# Variants of a minibinder against a Cellulomonas YCII-related protein

The binder covered a surface of the Cellulomonas YCII-related domain-containing protein that ran from a short helix and loop, along a longer helix, to neighbouring strands. Acidic side chains lay there among aromatic and aliphatic ones. The 94-residue minibinder faced this surface mainly with its second and third helices.

Target sequence: MTDDRTRWMVLLYEDEQAWADATPEQQEAYLDRHRDYETRAGDHGVAILSSDALQPTTTATTLRPDADRTATDGPFAETTEHLGGFYLVEAATQDDVVAHARLLPPSYTIEVRPVAIL

Starting binder: SERLRRALERLRRQARRDRREMRRERPSEELDREFDALERNIDYAIDDVEAGRFSPGFTALVGRAFISTRRRIGRPAEDHPALRELRRAAEARR

Structure prediction before any mutation:
């Protein structure tokens, strides 16, 4: 019944200005939380398969869903938080993934979603 | 992976130079702690690479921290050669 190989995306949304405005202590805590998340994942039953951080939204190109596939510079959403990075993980349950994600910087909005099978 | 380790070591050398410059010209205990954290996290990334591990996300965050220290000491940040090589080495490792 349980599929020990079930995968989740851990999607990290952040306010890009928050990093720019952070004090050195806040930036240190930010990095420390990422390191803890990665080094302690096995202790919490989470296996990290992949991760990456995205470059700033100023480097993005958005293609629109119209006949011409119009391209615009920047992200498609005009919000304060944008997708900044992700972890792809395996675990026994989504609750385990969520519990481990609490180690990440509290300034993130974090969306945990299972990866579709087939 | 030897390339990525060397790129990280280059970044560490630059961070140490930047720290000495800060101590010489405009000493700041807050910045000194920031440099401690940056150097420590570069060392963690080097240790990971030497152990055969690679975290692209963490490496990118180390790069962001390096940019922050450059800006705080009033130096050009985003186009620095050490950072360019780190990005190239990380891309090649993928």
């Amino acid at each position: 019944m349980t599929d020990d190989r079930t995968r989740w995306m851990v999607l990290l949304y952040e306010d890009e200005q928050a990093w720019a405005d952070a004090t050195p202590e806040q930036q240190e805590a930010y990095l420390d939380r990422h390191r803890d998340y990665e080094t302690r994942a096995g202790d919490h039953g989470v296996a990290i398969l992949s991760s990456d951080a995205l470059q700033p939204t100023t480097t993005a190109t958005t293609l629109r869903p119209d006949a011409d596939r119009t391209a615009t510079d920047g992200p498609f959403a005009e919000t304060t938080e944008h997708l900044g990075g992700f972890y792809l993980v395996e675990a026994a349950t989504q609750d385990d993934v969520v519990a481990h994600a609490r180690l990440l910087p509290p300034s993130y909005t974090i969306e945990v979603r299972p990866v579709a099978i087939l | 992976s030897e390339r990525l380790r060397r790129a990280l070591e280059r970044l560490r050398r630059q961070a140490r130079r930047d720290r000495r410059e800060m101590r010489r010209e405009r000493p700041s205990e807050e910045l000194d702690r920031e440099f401690d954290a940056l150097e420590r996290n570069i060392d963690y990334a080097i240790d990971d690479v030497e152990a055969g591990r690679f975290s692209p996300g963490f490496t990118a965050l180390v790069g962001r921290a390096f940019i922050s220290t450059r800006r705080r000491i009033g130096r050009p940040a985003e186009d620095h050669p050490a950072l360019r090589e780190l990005r190239r080495a990380a891309e090649a490792r993928r």

All structures and binding effects were computed, and none was measured. Each variant was compared with its parent, the best design up to that point. Changes always refer to binder residues.

## E34Y

The E34Y substitution greatly enhanced predicted affinity for the target. In helix 2, the glutamate had rested against target P24. Tyrosine kept that contact, added target T23 and hydrogen-bonded to the backbone of target A22. Binder R72 meanwhile traded its contact with target P24 for a hydrogen bond to the backbone of target A20.

Tyrosine probably suited this corner because its ring could cover the proline while its hydroxyl reached exposed backbone. This variant became the parent.

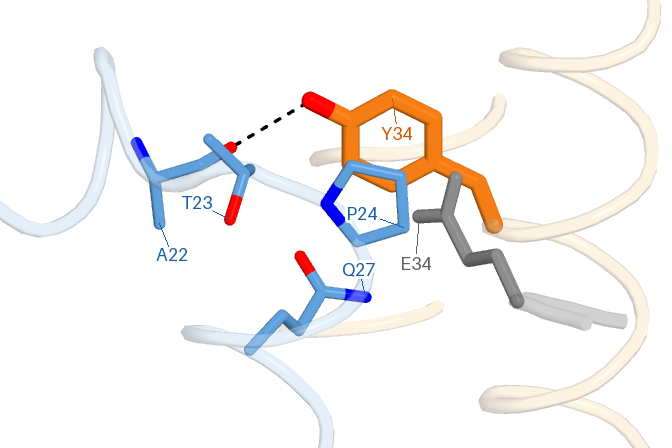
E34Y beside target A22, T23, P24 and Q27, with the old side chain gray, the new one orange and target residues blue. Throughout, dashed lines are the polar contacts of just the one model drawn; the discussion ignores those that don't recur across predictions.

## R94D

Applied to this parent, R94D was predicted to be neutral for binding. The C-terminal arginine had formed a salt bridge with target D52, whereas aspartate found no lasting partner. An ion pair at a mobile chain end may have been worth little. R94 was kept.

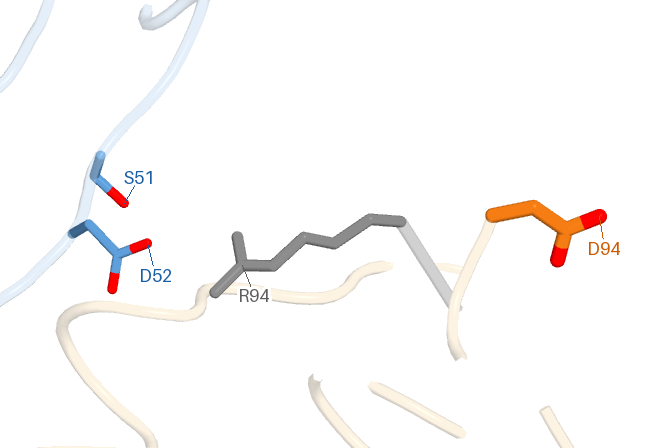
R94D with target S51 and D52.

## F58Y

The computed verdict on F58Y was neutral for binding. In helix 3, phenylalanine had leaned on target L31, and tyrosine lay against target R35 instead. The ring apparently exchanged one contact for a comparable one, with no evident benefit from the hydroxyl. The parent stood.

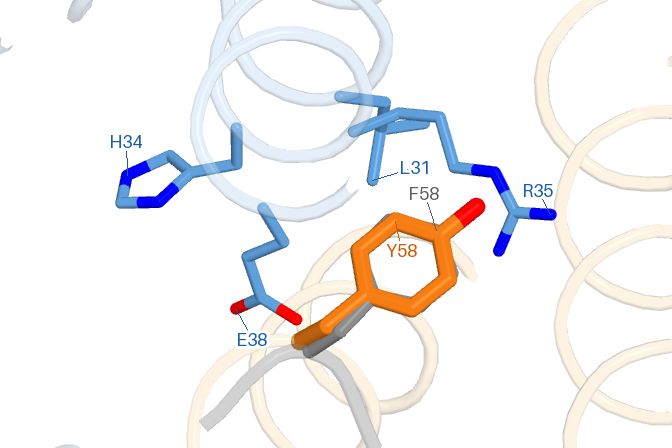
F58Y with target L31, H34, R35 and E38.

## G57L

According to the structural model, G57L increased binding to the target. Near the start of helix 3, glycine had offered only a backbone hydrogen bond to target S51. Leucine preserved it and settled among target H34, S51, D52 and Y87, where the helix met the strands. The nonpolar side chain probably filled space that glycine had left empty. G57L was carried forward alongside E34Y.

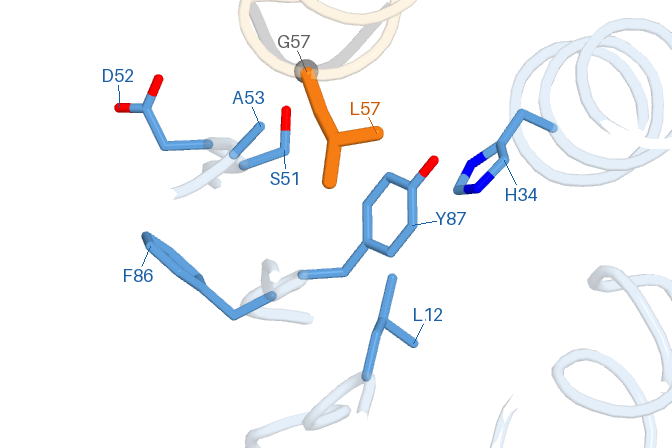
G57L among target L12, H34, S51, D52, A53, F86 and Y87.

## R13D

Following R13D, the binder was expected to bind about as tightly as its parent. Neither residue at this helix 1 position kept in contact with the target, which probably explained why the charge reversal went unnoticed. The change was not kept.

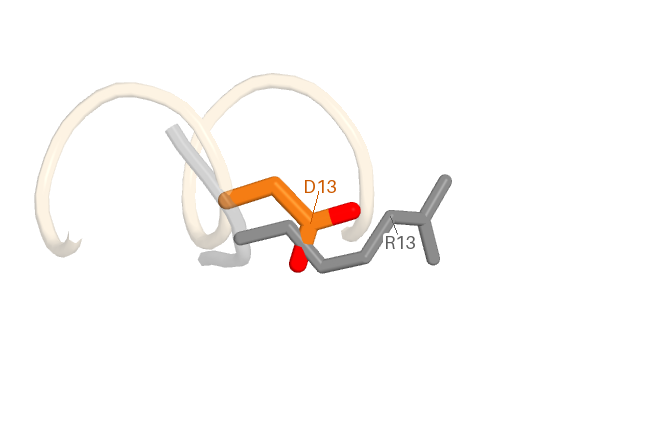
R13D, with no target residue near enough to draw.

## R33F

R33F made no appreciable difference to predicted binding. In helix 2, arginine had touched target P24 and formed a salt bridge with E25. Phenylalanine spread across target P24, E25 and E28, but gave up the ion pair. Binder Y34 also lost target T23, and binder R72 lost its hydrogen bond to target A20. Gains and losses may have cancelled, and R33 stayed.

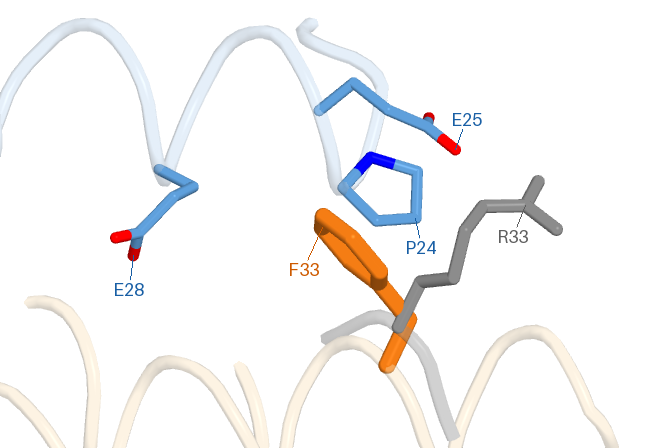
R33F with target P24, E25 and E28.

## A65H

The A65H substitution was neutral with respect to predicted affinity. In helix 3, alanine had only grazed target Q27 and L31. Histidine reached target W19 and Q27 and hydrogen-bonded to the latter. Binder S68 switched its own hydrogen bond from target Q27 to W19, while binder E30 left target P24. This looked more like a reshuffling of partners than a net gain, and A65 was retained.

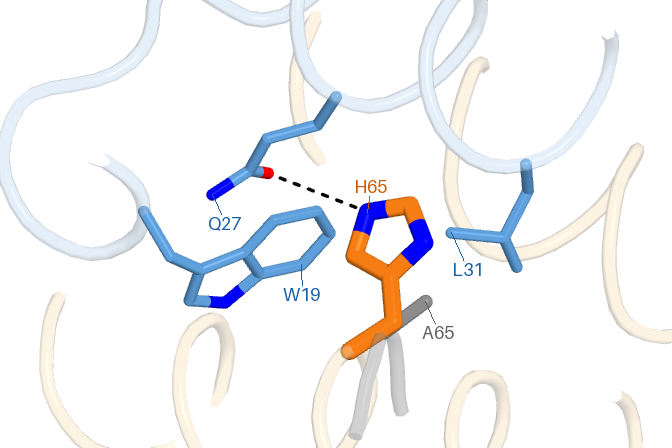
A65H with target W19, Q27 and L31.

## R33D

On the same parent, R33D was predicted to be neutral for binding. Aspartate still touched target P24 but could not form the salt bridge with E25. That pairing therefore seemed dispensable, perhaps because water competed for both charges. The parent was unchanged.

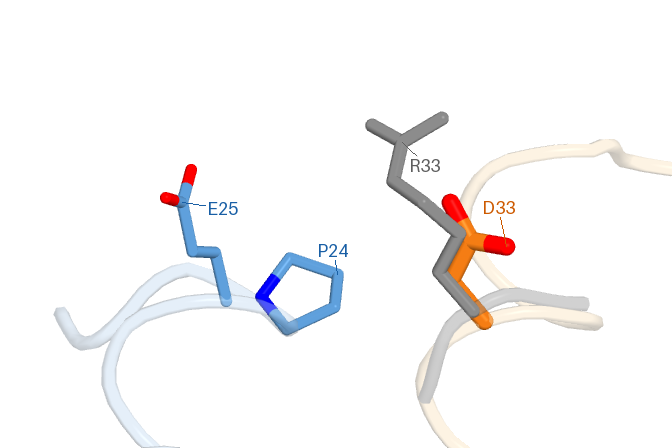
R33D with target P24 and E25.

## R33K

For R33K, the prediction was again neutral. Lysine reproduced both the contact with target P24 and the salt bridge with E25, as might be expected of another long, positive side chain. It was not adopted.

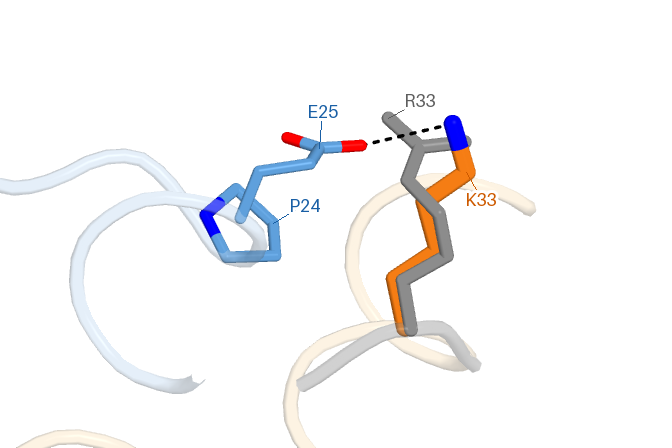
R33K with target P24 and E25.

## D48P

In the model, D48P left binding essentially unaffected. The helix 2 aspartate had paired with target R35, whereas proline made no persistent contact. Binder N41 gained a hydrogen bond to target R35, and binder Y44 reached target T39. Binder R40 replaced R53 as a like charge near target R35. These adjustments may have offset the lost salt bridge. Proline, which generally strains helices, was not carried forward.

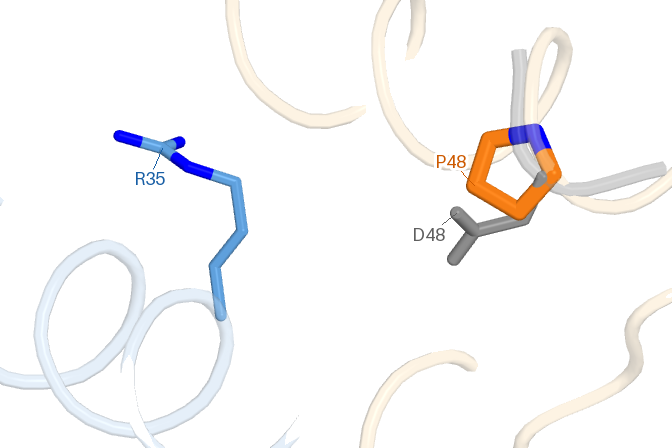
D48P with target R35.

## R33V

With R33V, the binder was expected to hold the target about as tightly as before. Valine kept the contact with target P24 and lost the salt bridge to E25. Aromatic, acidic, basic and aliphatic residues had now fared alike here, all touching that proline, so charge appeared to matter little. R33 remained.

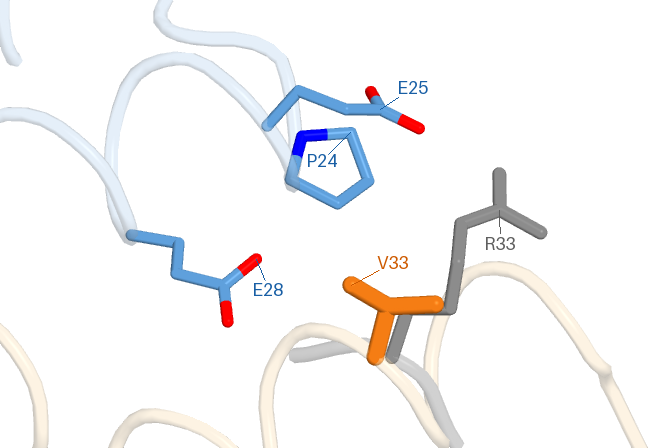
R33V with target P24, E25 and E28.

## A37V

A37V made the binder bind far better in the prediction. In helix 2, alanine had contacted target E28, and valine extended that contact to Q27. Its extra methyl groups may have fitted snugly against the nonpolar stems of these polar side chains, although so modest a change in contacts did not fully explain the large gain. A37V joined E34Y and G57L in the parent.

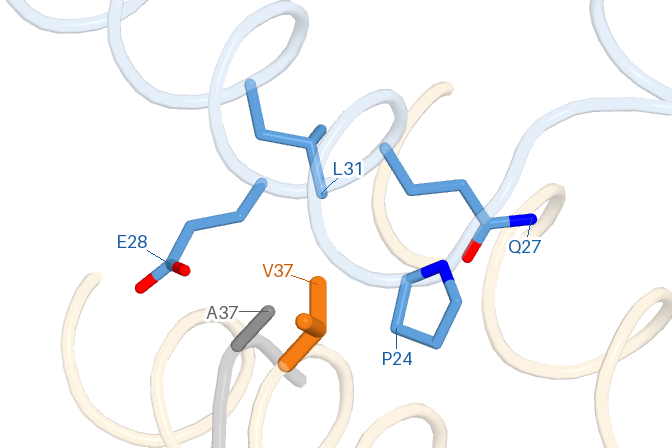
A37V with target P24, Q27, E28 and L31.

## L61S

The L61S substitution reduced predicted affinity for the target. From helix 3, leucine had nestled against target Y30, L31 and H34, while serine only brushed Y30 and L31. Binder F58 picked up a contact with target L31, but this did not make up the loss. A small polar residue probably left this largely hydrophobic patch poorly covered. L61 was kept.

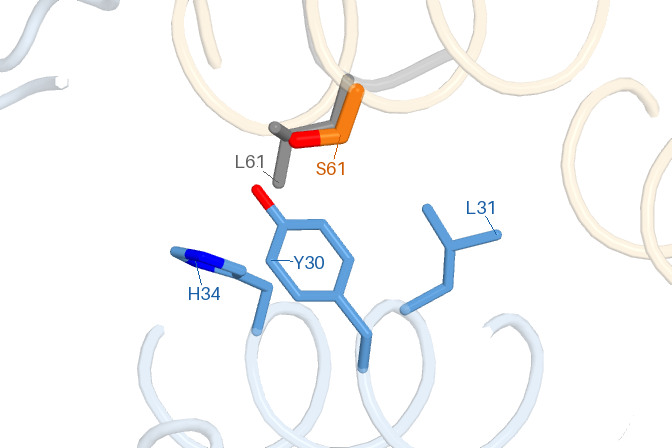
L61S with target Y30, L31 and H34.

## E21R

Applied to the parent, E21R was predicted to be neutral for binding. Neither glutamate nor arginine engaged the target steadily from this position, consistent with helix 1 lying outside the interface. The change was set aside.

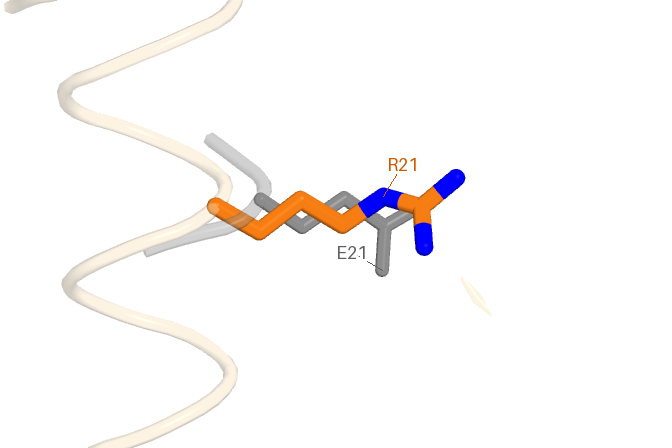
E21R, with no target residue close enough to show.

## S68G

The modelled verdict on S68G was neutral for binding. The helix 3 serine had hydrogen-bonded to target Q27, and glycine had no stable contact. The bond may have contributed little because both groups could bond to water instead. S68 stayed in the parent.

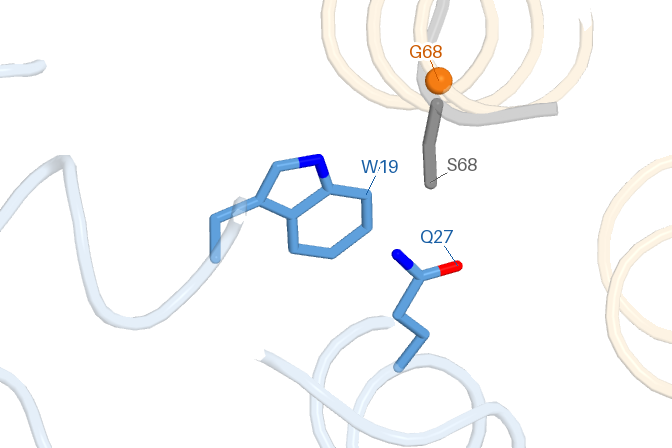
S68G with target W19 and Q27.

## Y44A

According to the model, Y44A left binding much as it was. In helix 2, tyrosine had lain against target R35, and alanine still touched that residue, while binder F58 gained a contact with target L31. The ring thus appeared dispensable here. The parent was retained.

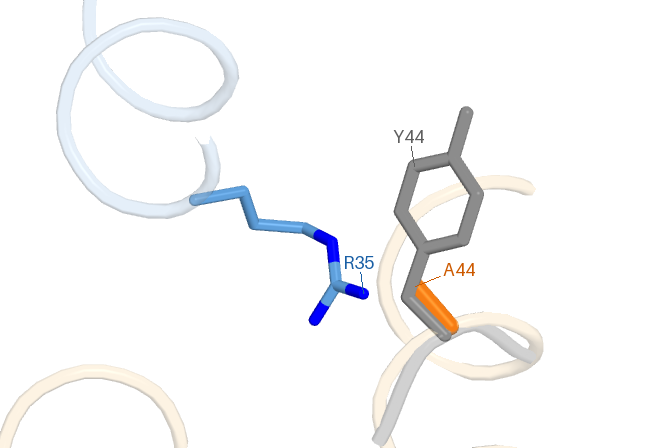
Y44A with target R35.

## A65Y

Following A65Y, the binder was expected to bind less tightly. In this parent, alanine had sat against target W19. Tyrosine touched target W19, Q27 and L31, but binder V37 lost its contact with target Q27, and binder S68 lost its hydrogen bond to the same residue.

Since S68G had been tolerated, disturbance of the V37 contact was the likelier cost. The smaller histidine had been neutral at position 65, but before V37 was present, so the effects of size and parent could not be separated. A65 was kept.

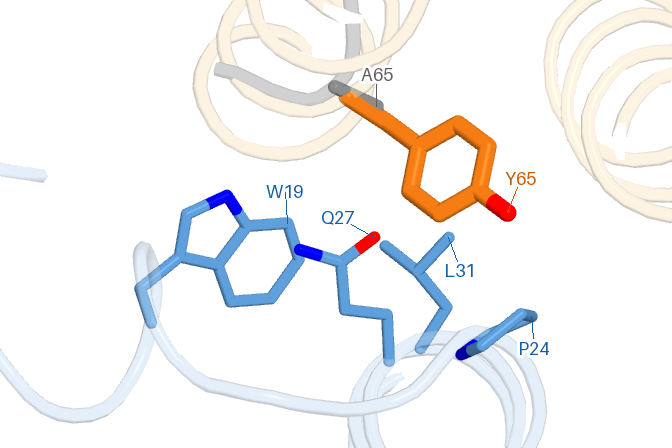
A65Y with target W19, P24, Q27 and L31.

## E34Y, A37V and G57L together

The best design overall carried E34Y, A37V and G57L. It ranked far above the start in predicted binding, and its interface was modelled with confidence.

Final binder: SERLRRALERLRRQARRDRREMRRERPSEELDRYFDVLERNIDYAIDDVEAGRFSPLFTALVGRAFISTRRRIGRPAEDHPALRELRRAAEARR

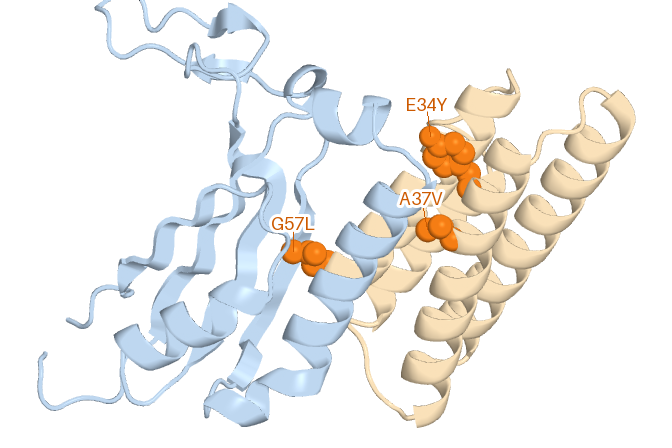
The final complex, with the target pale blue, the binder pale orange and the side chains changed by E34Y, A37V and G57L as orange spheres.

## What this target wants from a binder

The predictions favored well-fitted, largely nonpolar side chains at binder positions 34, 37, 57 and 61. On helix 2, that meant tyrosine at 34, covering target T23 and P24 and bonding to the A22 backbone, and a compact, branched valine at 37 against target Q27 and E28. On helix 3, it meant leucine at 57, between target H34 and the strands, and leucine at 61, over target Y30, L31 and H34.

The salt bridges from binder R33, D48 and R94, the hydrogen bond from S68 and the ring of Y44 could each be removed singly at little predicted cost. Binder R40, R64 and R72 also made polar contacts, but were never varied. The predictions argued against a small polar residue at 61, and against a bulky tyrosine at 65, where added contacts came at the expense of existing ones with target Q27.